Student: The target is the divalent-cation tolerance protein CutA from Thermus thermophilus: MEEVVLITVPSEEVARTIAKALVEERLAACVNIVPGLTSIYRWQGEVVEDQELLLLVKTTTHAFPKLKERVKALHPYTVPEIVALPIAEGNREYLDWLRENTG

The starting antibody Fv, with each chain numbered sequentially, is: VH: QVQLQQSGPRLVRPSQTLSLTCAISGDSVINRDYLWSWIRQSPSRGLEWLGRTYYVSEWKNYYAVSVKSRITVNPDTSRNQFTLQLNSVTPEDTALYYCARETAFPKPTYAFDYWGQGTLVTVSS VL: QSALTQPASVSGSPGQSITISCTGTSSNIGLVDFVSWYQQHPDKAPKVLLYDVSKRPSGVSSRFSGSKSGNTASLTISGLQAEDQADYHCSSYDIDKKDVFGGGTKLTVL

Here is the predicted structure of the unmutated complex.
């Protein structure tokens, strides 16, 4: 039910824009912005390296479809990384707060 | 070498549909690494991006807000081309129209690296 | 009217360096480093000079360089040559409009 969604973004400004929108619209209870991400990937037959940021988005399975579409609308990438991981266990009071502030 | 060759009428009457075609050689319209865009240029507005089509597991389109209600950009994989349709044109749509390839997958650079030759379209009675 | 502001014209003499500014907002130039520059000679299609603020495609002279600070991107042309006389356009990703251009700058080489 509760999920952490991983989203990679190209700049702090994009990170803040997405994070604020998701929280304001109750699509996520909280978003952590983690700077200092180095991304290594294949592009046009070559291995490239970029500097990015990681968003750790705390949300629910129910909110994820709308969250995904909202992120796609705000994200400058053609195919943004949006990957949900289920929260197997957690501090009950924190997870209660998460659900109360999502939806 | 990638080349974009444009074709279509140069005179269109008000309220009609402007239709242009961009034929691609040296690349494929379904190539997942690129977006296929239409851009126009006029003295009053300069360069103006109109919209794009691209393929990522399915065909997708994105249109500029200013023309969103009137525009369609369609790929044609069998002819390796893409088209612009702009409905209900007015004299304000008079411009030099370009097609262009945009470098964008998976991380867009928002750069138009190959352009068609341009087609001056006049909207007039 | 253009989303990005460029000077209407600039001029320089052969061998000089000139800089063309492109000013936007926090929704475009200030948002990400997805800024490109194009050179357009009369009656020709634009040709990309720079992308990602400062990266040059293969075949573009190192005399062309780019930078960005806050909401303003800059194109610098060093060692100005007669063939540099052209129109120059900037472009950027914009969160709302997606692709936006400046109004263009006419460079005259004296």
């Amino acid at each position: 039910m509760e999920e952490v969604v991983l989203i990679t973004v190209p700049s702090e400004e994009v990170a803040r824009t997405i994070a604020k929108a998701l929280v304001e619209e109750r699509l996520a209870a909280c978003v952590n912005i983690v700077p200092g991400l180095t991304s290594i990937y294949r592009w046009q037959g070559e291995v490239v390296e970029d500097q990015e940021l990681l968003l750790l988005v705390k949300t629910t399975t129910h909110a994820f479809p709308k969250l995904k579409e909202r992120v796609k609308a705000l994200h400058p990438y053609t195919v943004p990384e949006i990957v949900a991981l289920p929260i197997a266990e957690g501090n009950r009071e924190y997870l209660d707060w998460l659900r109360e502030n999502t939806g | 070498q990638v080349q974009l060759q444009q074709s279509g009428p140069r005179l269109v009457r008000p309220s009609q549909t402007l239709s242009l075609t961009c034929a691609i050689s040296g690349d494929s319209v379904i190539n997942r690494d690129y977006l296929w865009s239409w851009i126009r240029q006029s003295p009053s507005r300069g360069l103006e991006w109109l919209g794009r089509t691209y393929y990522v597991s399915e065909w997708k389109n994105y249109y500029a807000v200013s023309v969103k209600s009137r525009i369609t950009v369609n790929p044609d994989t069998s002819r390796n081309q893409f088209t612009l349709q702009l409905n209900s044109v007015t004299p304000e749509d008079t411009a030099l129209y370009y097609c262009a390839r945009e470098t964008a997958f998976p991380k867009p650079t928002y750069a138009f690296d190959y352009w068609g030759q341009g087609t001056l379209v006049t909207v007039s009675s | 009217q253009s989303a990005l502001t460029q000077p209407a014209s600039v001029s320089g003499s052969p061998g000089q360096s000139i800089t063309i500014s492109c000013t936007g907002t926090s929704s475009n130039i200030g948002l990400v480093d997805f800024v490109s520059w194009y050179q357009q000679h009369p009656d020709k299609a634009p040709k990309v000079l720079l992308y990602d603020v400062s990266k040059r495609p293969s075949g573009v002279s190192s005399r062309f360089s780019g930078s960005k600070s806050g909401n303003t991107a800059s194109l610098t042309i060093s060692g100005l040559q007669a063939e540099d006389q052209a129109d120059y356009h900037c472009s950027s990703y914009d969160i709302d409009k997606k692709d936006v251009f400046g109004g263009g700058t006419k460079l005259t080489v004296l």

Tutor: All structures and binding effects here are computed rather than measured, so they may be mistaken.

Student: The first candidate is VH Y34S + VL G30N + VL Y93I. What do the original residues touch?

Tutor: VH Y34 hydrogen-bonds to target Q44, VL G30 grazes target E13, and VL Y93 rests on target P76. Predicted affinity hardly changes, so the start remains the running best. The serine has no steady contact, and the new VL residues only brush the target. The pose shifts: VL L31 lets go while VL D33 bonds to target S11 and VL I29 meets target T17, so gains may offset losses.

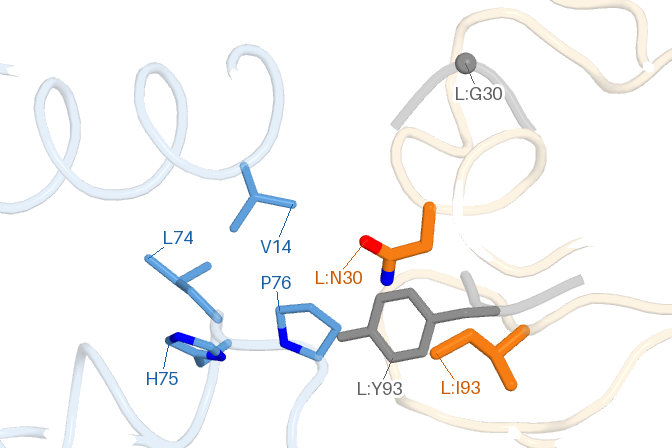
VL Y93I+G30N near target V14 and P76, with old side chains gray, new ones orange and target residues blue. The close-ups each come from a single predicted structure, whose polar contacts are dashed; the text counts only contacts that most of the models share.

Student: What about VH P108I + VL L31S + VL Y93M?

Tutor: VH P108 lies against target Y77, and VL Y93 against target P76. VL L31 covers target E13 and V14, and its backbone bonds to target S11. This candidate is a far poorer predicted binder, with no reliable pose. Losing proline's rigidity or leucine's nonpolar surface could matter, but the effects cannot be separated.

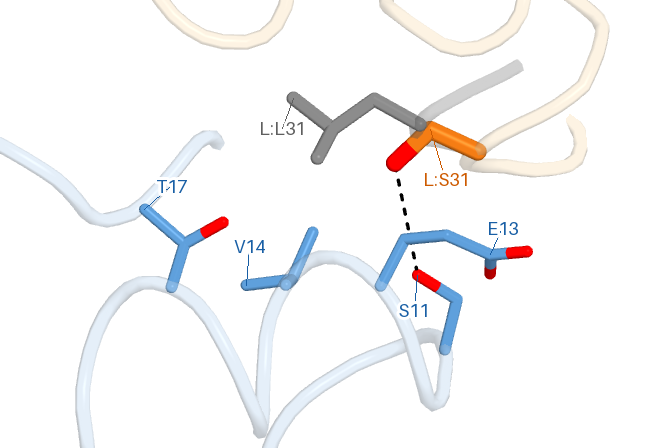
VL L31S with target S11, E13, V14 and T17.

Student: VH K107 forms a salt bridge with target D50 and leans on target Y77. What does VH K107R do?

Tutor: It ranks about level with the running best and is not kept. Arginine preserves the salt bridge and lies against target Y41 instead of Y77, apparently an even trade.

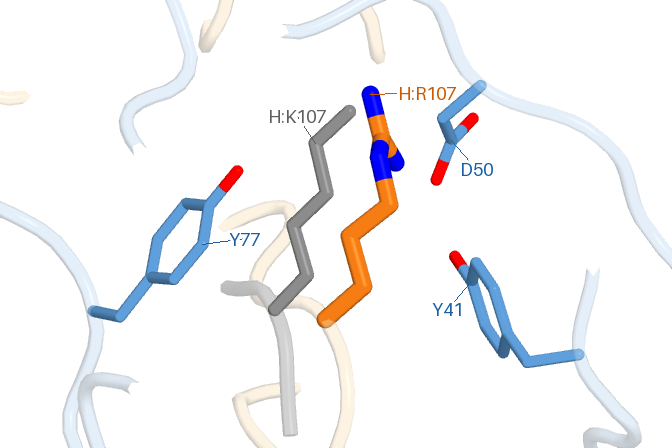
VH K107R with target Y41, D50 and Y77.

Student: And VL G30Y, at the glycine that just reaches target E13?

Tutor: Predicted affinity falls sharply, and the antibody has no dependable placement. Since asparagine is tolerated here alongside other substitutions, the ring's bulk is a likelier cause than a strict need for glycine.

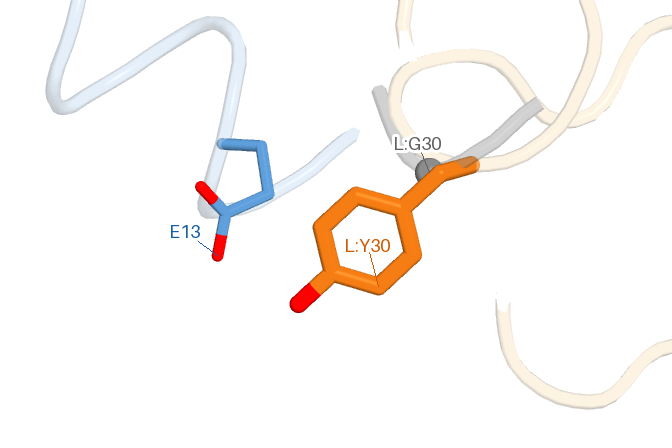
VL G30Y with target E13.

Student: How does VH K107H fare, replacing the lysine that touches target D50 and Y77?

Tutor: It is predicted to be harmless but no improvement, so lysine stays. Histidine hydrogen-bonds to target Y41, D50 and Y77 and sits against both tyrosines, which may compensate for the missing salt bridge.

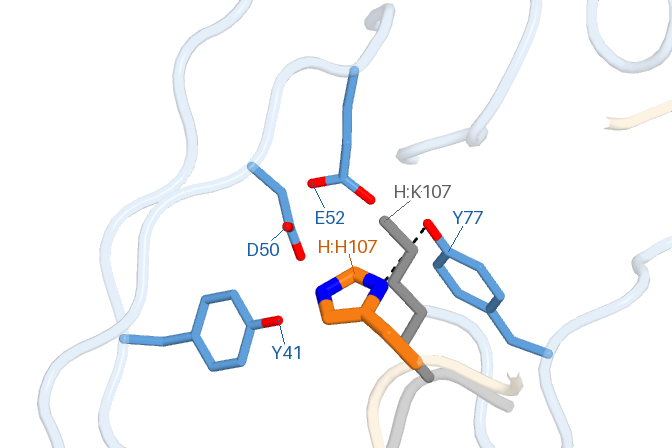
VH K107H with target Y41, D50, E52 and Y77.

Student: VH T103 has no steady contact with the target. What happens with VH T103I?

Tutor: Predicted affinity rises, and this becomes the running best. Isoleucine settles against target W43. Trading a small polar side chain for a larger nonpolar one probably lets this CDR-H3 position bury part of the tryptophan ring.

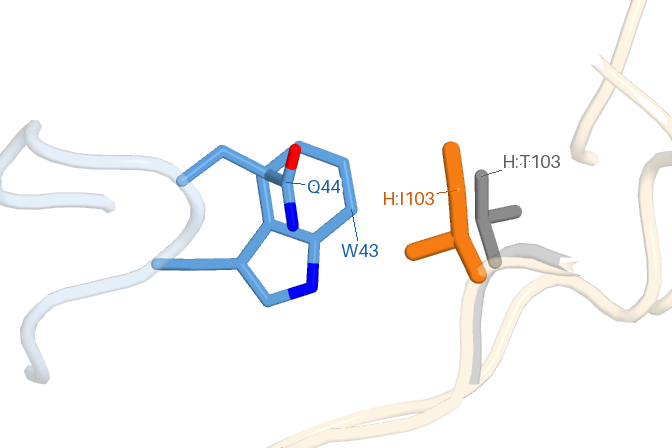
VH T103I with target W43 and Q44.

Student: With that carried forward, what about VH V56I, where valine touches target V79?

Tutor: The ranking is essentially unchanged, so valine stays. Isoleucine meets the same target residue, and its extra carbon seems to add little. VH K107 gains a salt bridge to target E52 and a hydrogen bond to target Y77, without a net predicted benefit.

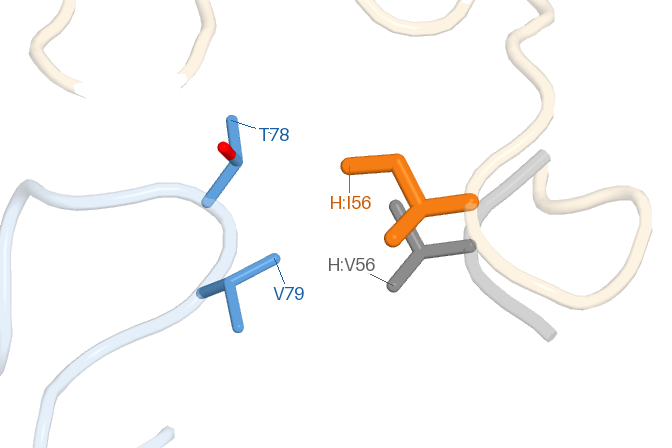
VH V56I with target T78 and V79.

Student: VL D99 makes no lasting target contact. Does VL D99L matter?

Tutor: It is predicted to destabilize the complex. Leucine does not engage the target either, yet VH Y34 loses its bond to target Q44, VH I103 leaves target W43, and VH A104 loses its backbone bond to target T78. Other contacts form, apparently without compensating. The aspartate may help position the loops indirectly.

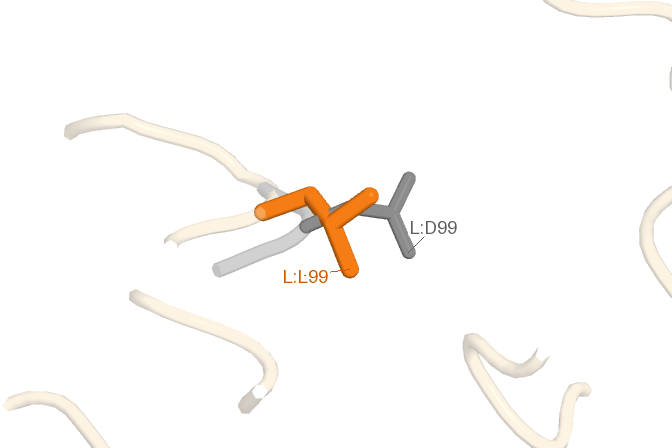
VL D99L, with no target residue close enough to draw.

Student: In the running best, VH F105 rests on target V79. What comes of VH F105Y?

Tutor: This candidate ranks slightly higher and becomes the running best. Tyrosine meets target V79 just as phenylalanine does, so the contacts do not explain the small gain.

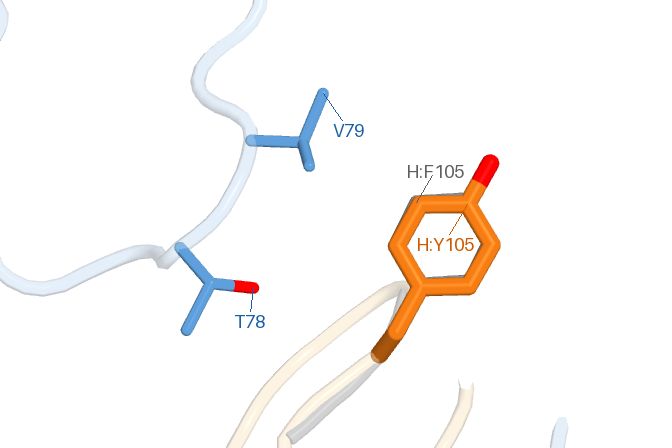
VH F105Y with target T78 and V79.

Student: Suppose that tyrosine on target V79 becomes lysine, VH Y105K?

Tutor: That gives a poorer predicted binder. Lysine lies along target W43 instead. Despite some new contacts elsewhere, VH P106 loses target Y41 and W43, and VH K107 loses its backbone hydrogen bond with target W43. A flexible, charged chain probably suits the nonpolar valine less than a ring does, unsettling the loop.

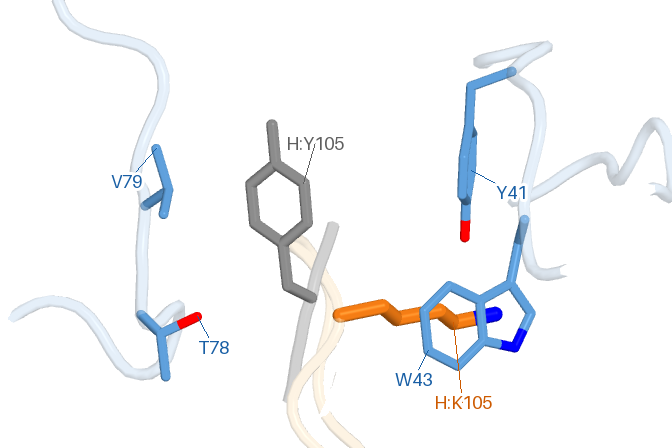
VH Y105K with target Y41, W43, T78 and V79.

Student: What about VH K107F + VL L31R + VL K55R?

Tutor: VH K107 engages target Y41, W43, D50 and Y77, VL L31 holds target S11, E13 and V14, and VL K55 has no steady partner on the target. The combination is predicted to be very harmful, leaving no trustworthy pose. Phenylalanine cannot form the salt bridge, and arginine puts charge where leucine covers a valine, but neither can be singled out.

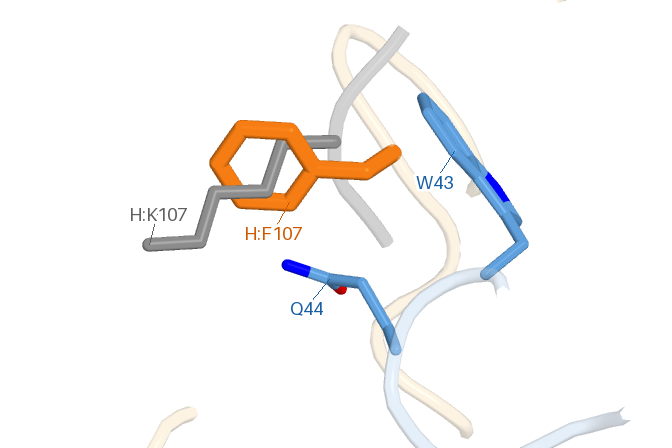
VH K107F with target W43 and Q44, the old binder overlaid on the new pose.

Student: And VH V56I + VH Y105F + VL D99L? Both VH residues touch target V79, while the aspartate stays off the target.

Tutor: Predicted affinity falls. Both new VH residues keep that contact, and the isoleucine adds target T78, but VH K107 loses contacts with target Y41, W43 and D50. VL D99L, still off the target, is a plausible contributor because it also ranks lower alone.

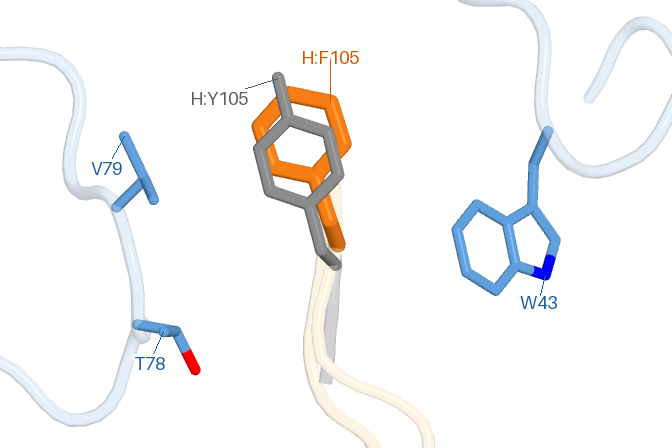
VH Y105F with target W43, T78 and V79.

Student: How about VH E102M + VH Y105F + VL K98I? Of the old residues, only the tyrosine steadily touches the target, at V79.

Tutor: This candidate ranks lower. Phenylalanine keeps target V79 and adds a backbone bond to target W43, while the other two remain unengaged. Amid several rearrangements, VH Y34 loses its bond to target Q44, and VH K107 its hold on target Y41 and W43. The loops may be shifting, though the responsible substitution is unclear.

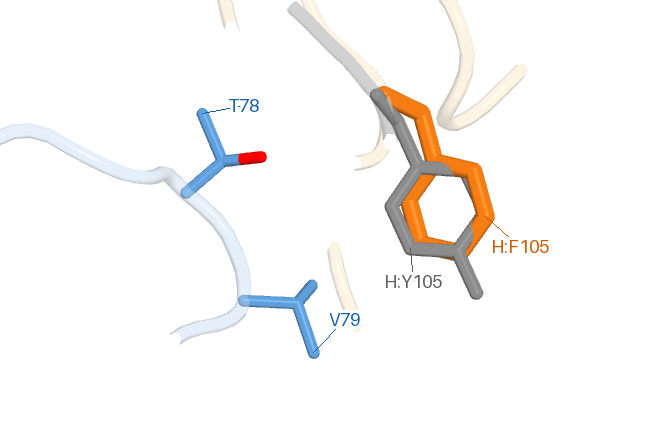
VH Y105F with target T78 and V79.

Student: What of VH V29I+E102A+Y105F? Again, only the tyrosine has a steady contact, with target V79.

Tutor: It is a better predicted binder and becomes the running best. Phenylalanine stays on target V79, and neither VH I29 nor VH A102 engages the target. VH Y54 gains target T78, while VL V32 loses target P76. Since tyrosine is slightly favored when compared alone, the other substitutions may help by adjusting loop shape, but neither is isolated.

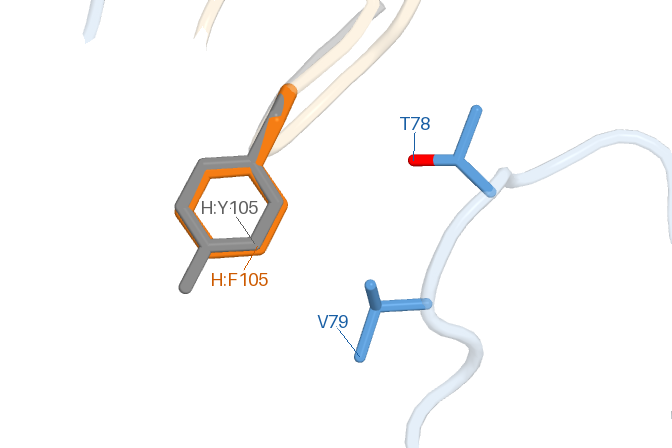
VH Y105F beside target T78 and V79.

Student: And VH V56K+F105I+P106L? The valine and phenylalanine touch target V79, and the proline lies against target Y41 and W43.

Tutor: Together they are predicted to destabilize the complex severely, and no credible pose emerges. Charge beside a nonpolar patch, loss of a ring and a looser loop could each contribute.

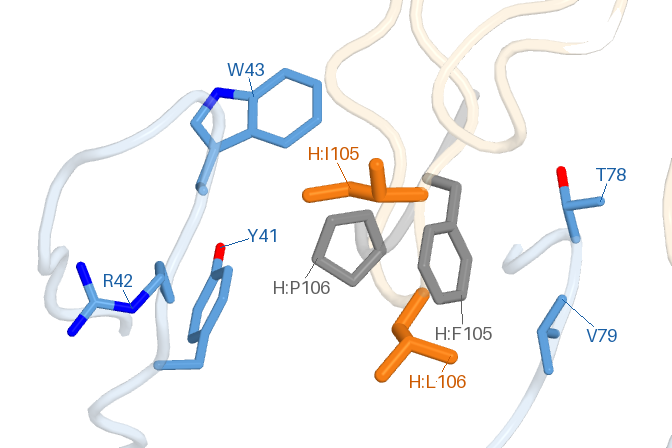
VH P106L+F105I with target Y41, W43, T78 and V79.

Student: Which design comes out best overall?

Tutor: The one carrying VH V29I+E102A+T103I, with VH 105 back at its original phenylalanine. It ranks far higher than the start, and its interface is predicted with confidence: VH: QVQLQQSGPRLVRPSQTLSLTCAISGDSIINRDYLWSWIRQSPSRGLEWLGRTYYVSEWKNYYAVSVKSRITVNPDTSRNQFTLQLNSVTPEDTALYYCARAIAFPKPTYAFDYWGQGTLVTVSS VL: QSALTQPASVSGSPGQSITISCTGTSSNIGLVDFVSWYQQHPDKAPKVLLYDVSKRPSGVSSRFSGSKSGNTASLTISGLQAEDQADYHCSSYDIDKKDVFGGGTKLTVL

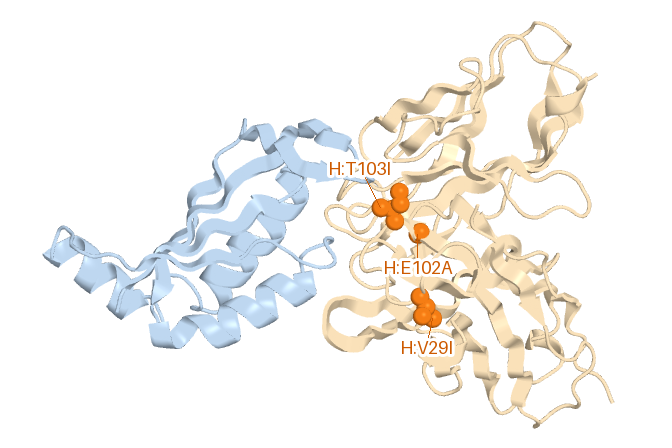
The whole final complex, with the target pale blue, the binder pale orange and side chains that differ from the start as orange spheres.

Student: So what does this target want from a binder?

Tutor: The predictions favor a CDR-H3 that covers target Y41, W43, Y77 and V79 with largely nonpolar side chains. That means isoleucine at VH 103 against target W43, the clearest single gain, an aromatic ring at VH 105 against target V79, and probably the prolines at VH 106 and 108. VH 107 suits a polar partner for target D50, whether lysine, arginine or histidine, and VH 56 accepts valine or isoleucine.

Around these, the best model keeps hydrogen bonds from VH Y34, the VH A104 backbone and VH Y110 to target Q44, T78 and the P76 backbone, respectively. VL L31 covers target E13 and V14, while VL F34 and Y93 meet target P76.

The predictions argue against lysine at VH 105, tyrosine at VL 30 and leucine at VL 99. Combinations replacing either proline or VL L31 also rank far lower, although individual blame is uncertain. Even residues that never touch the target deserve care, probably because they position the ones that do.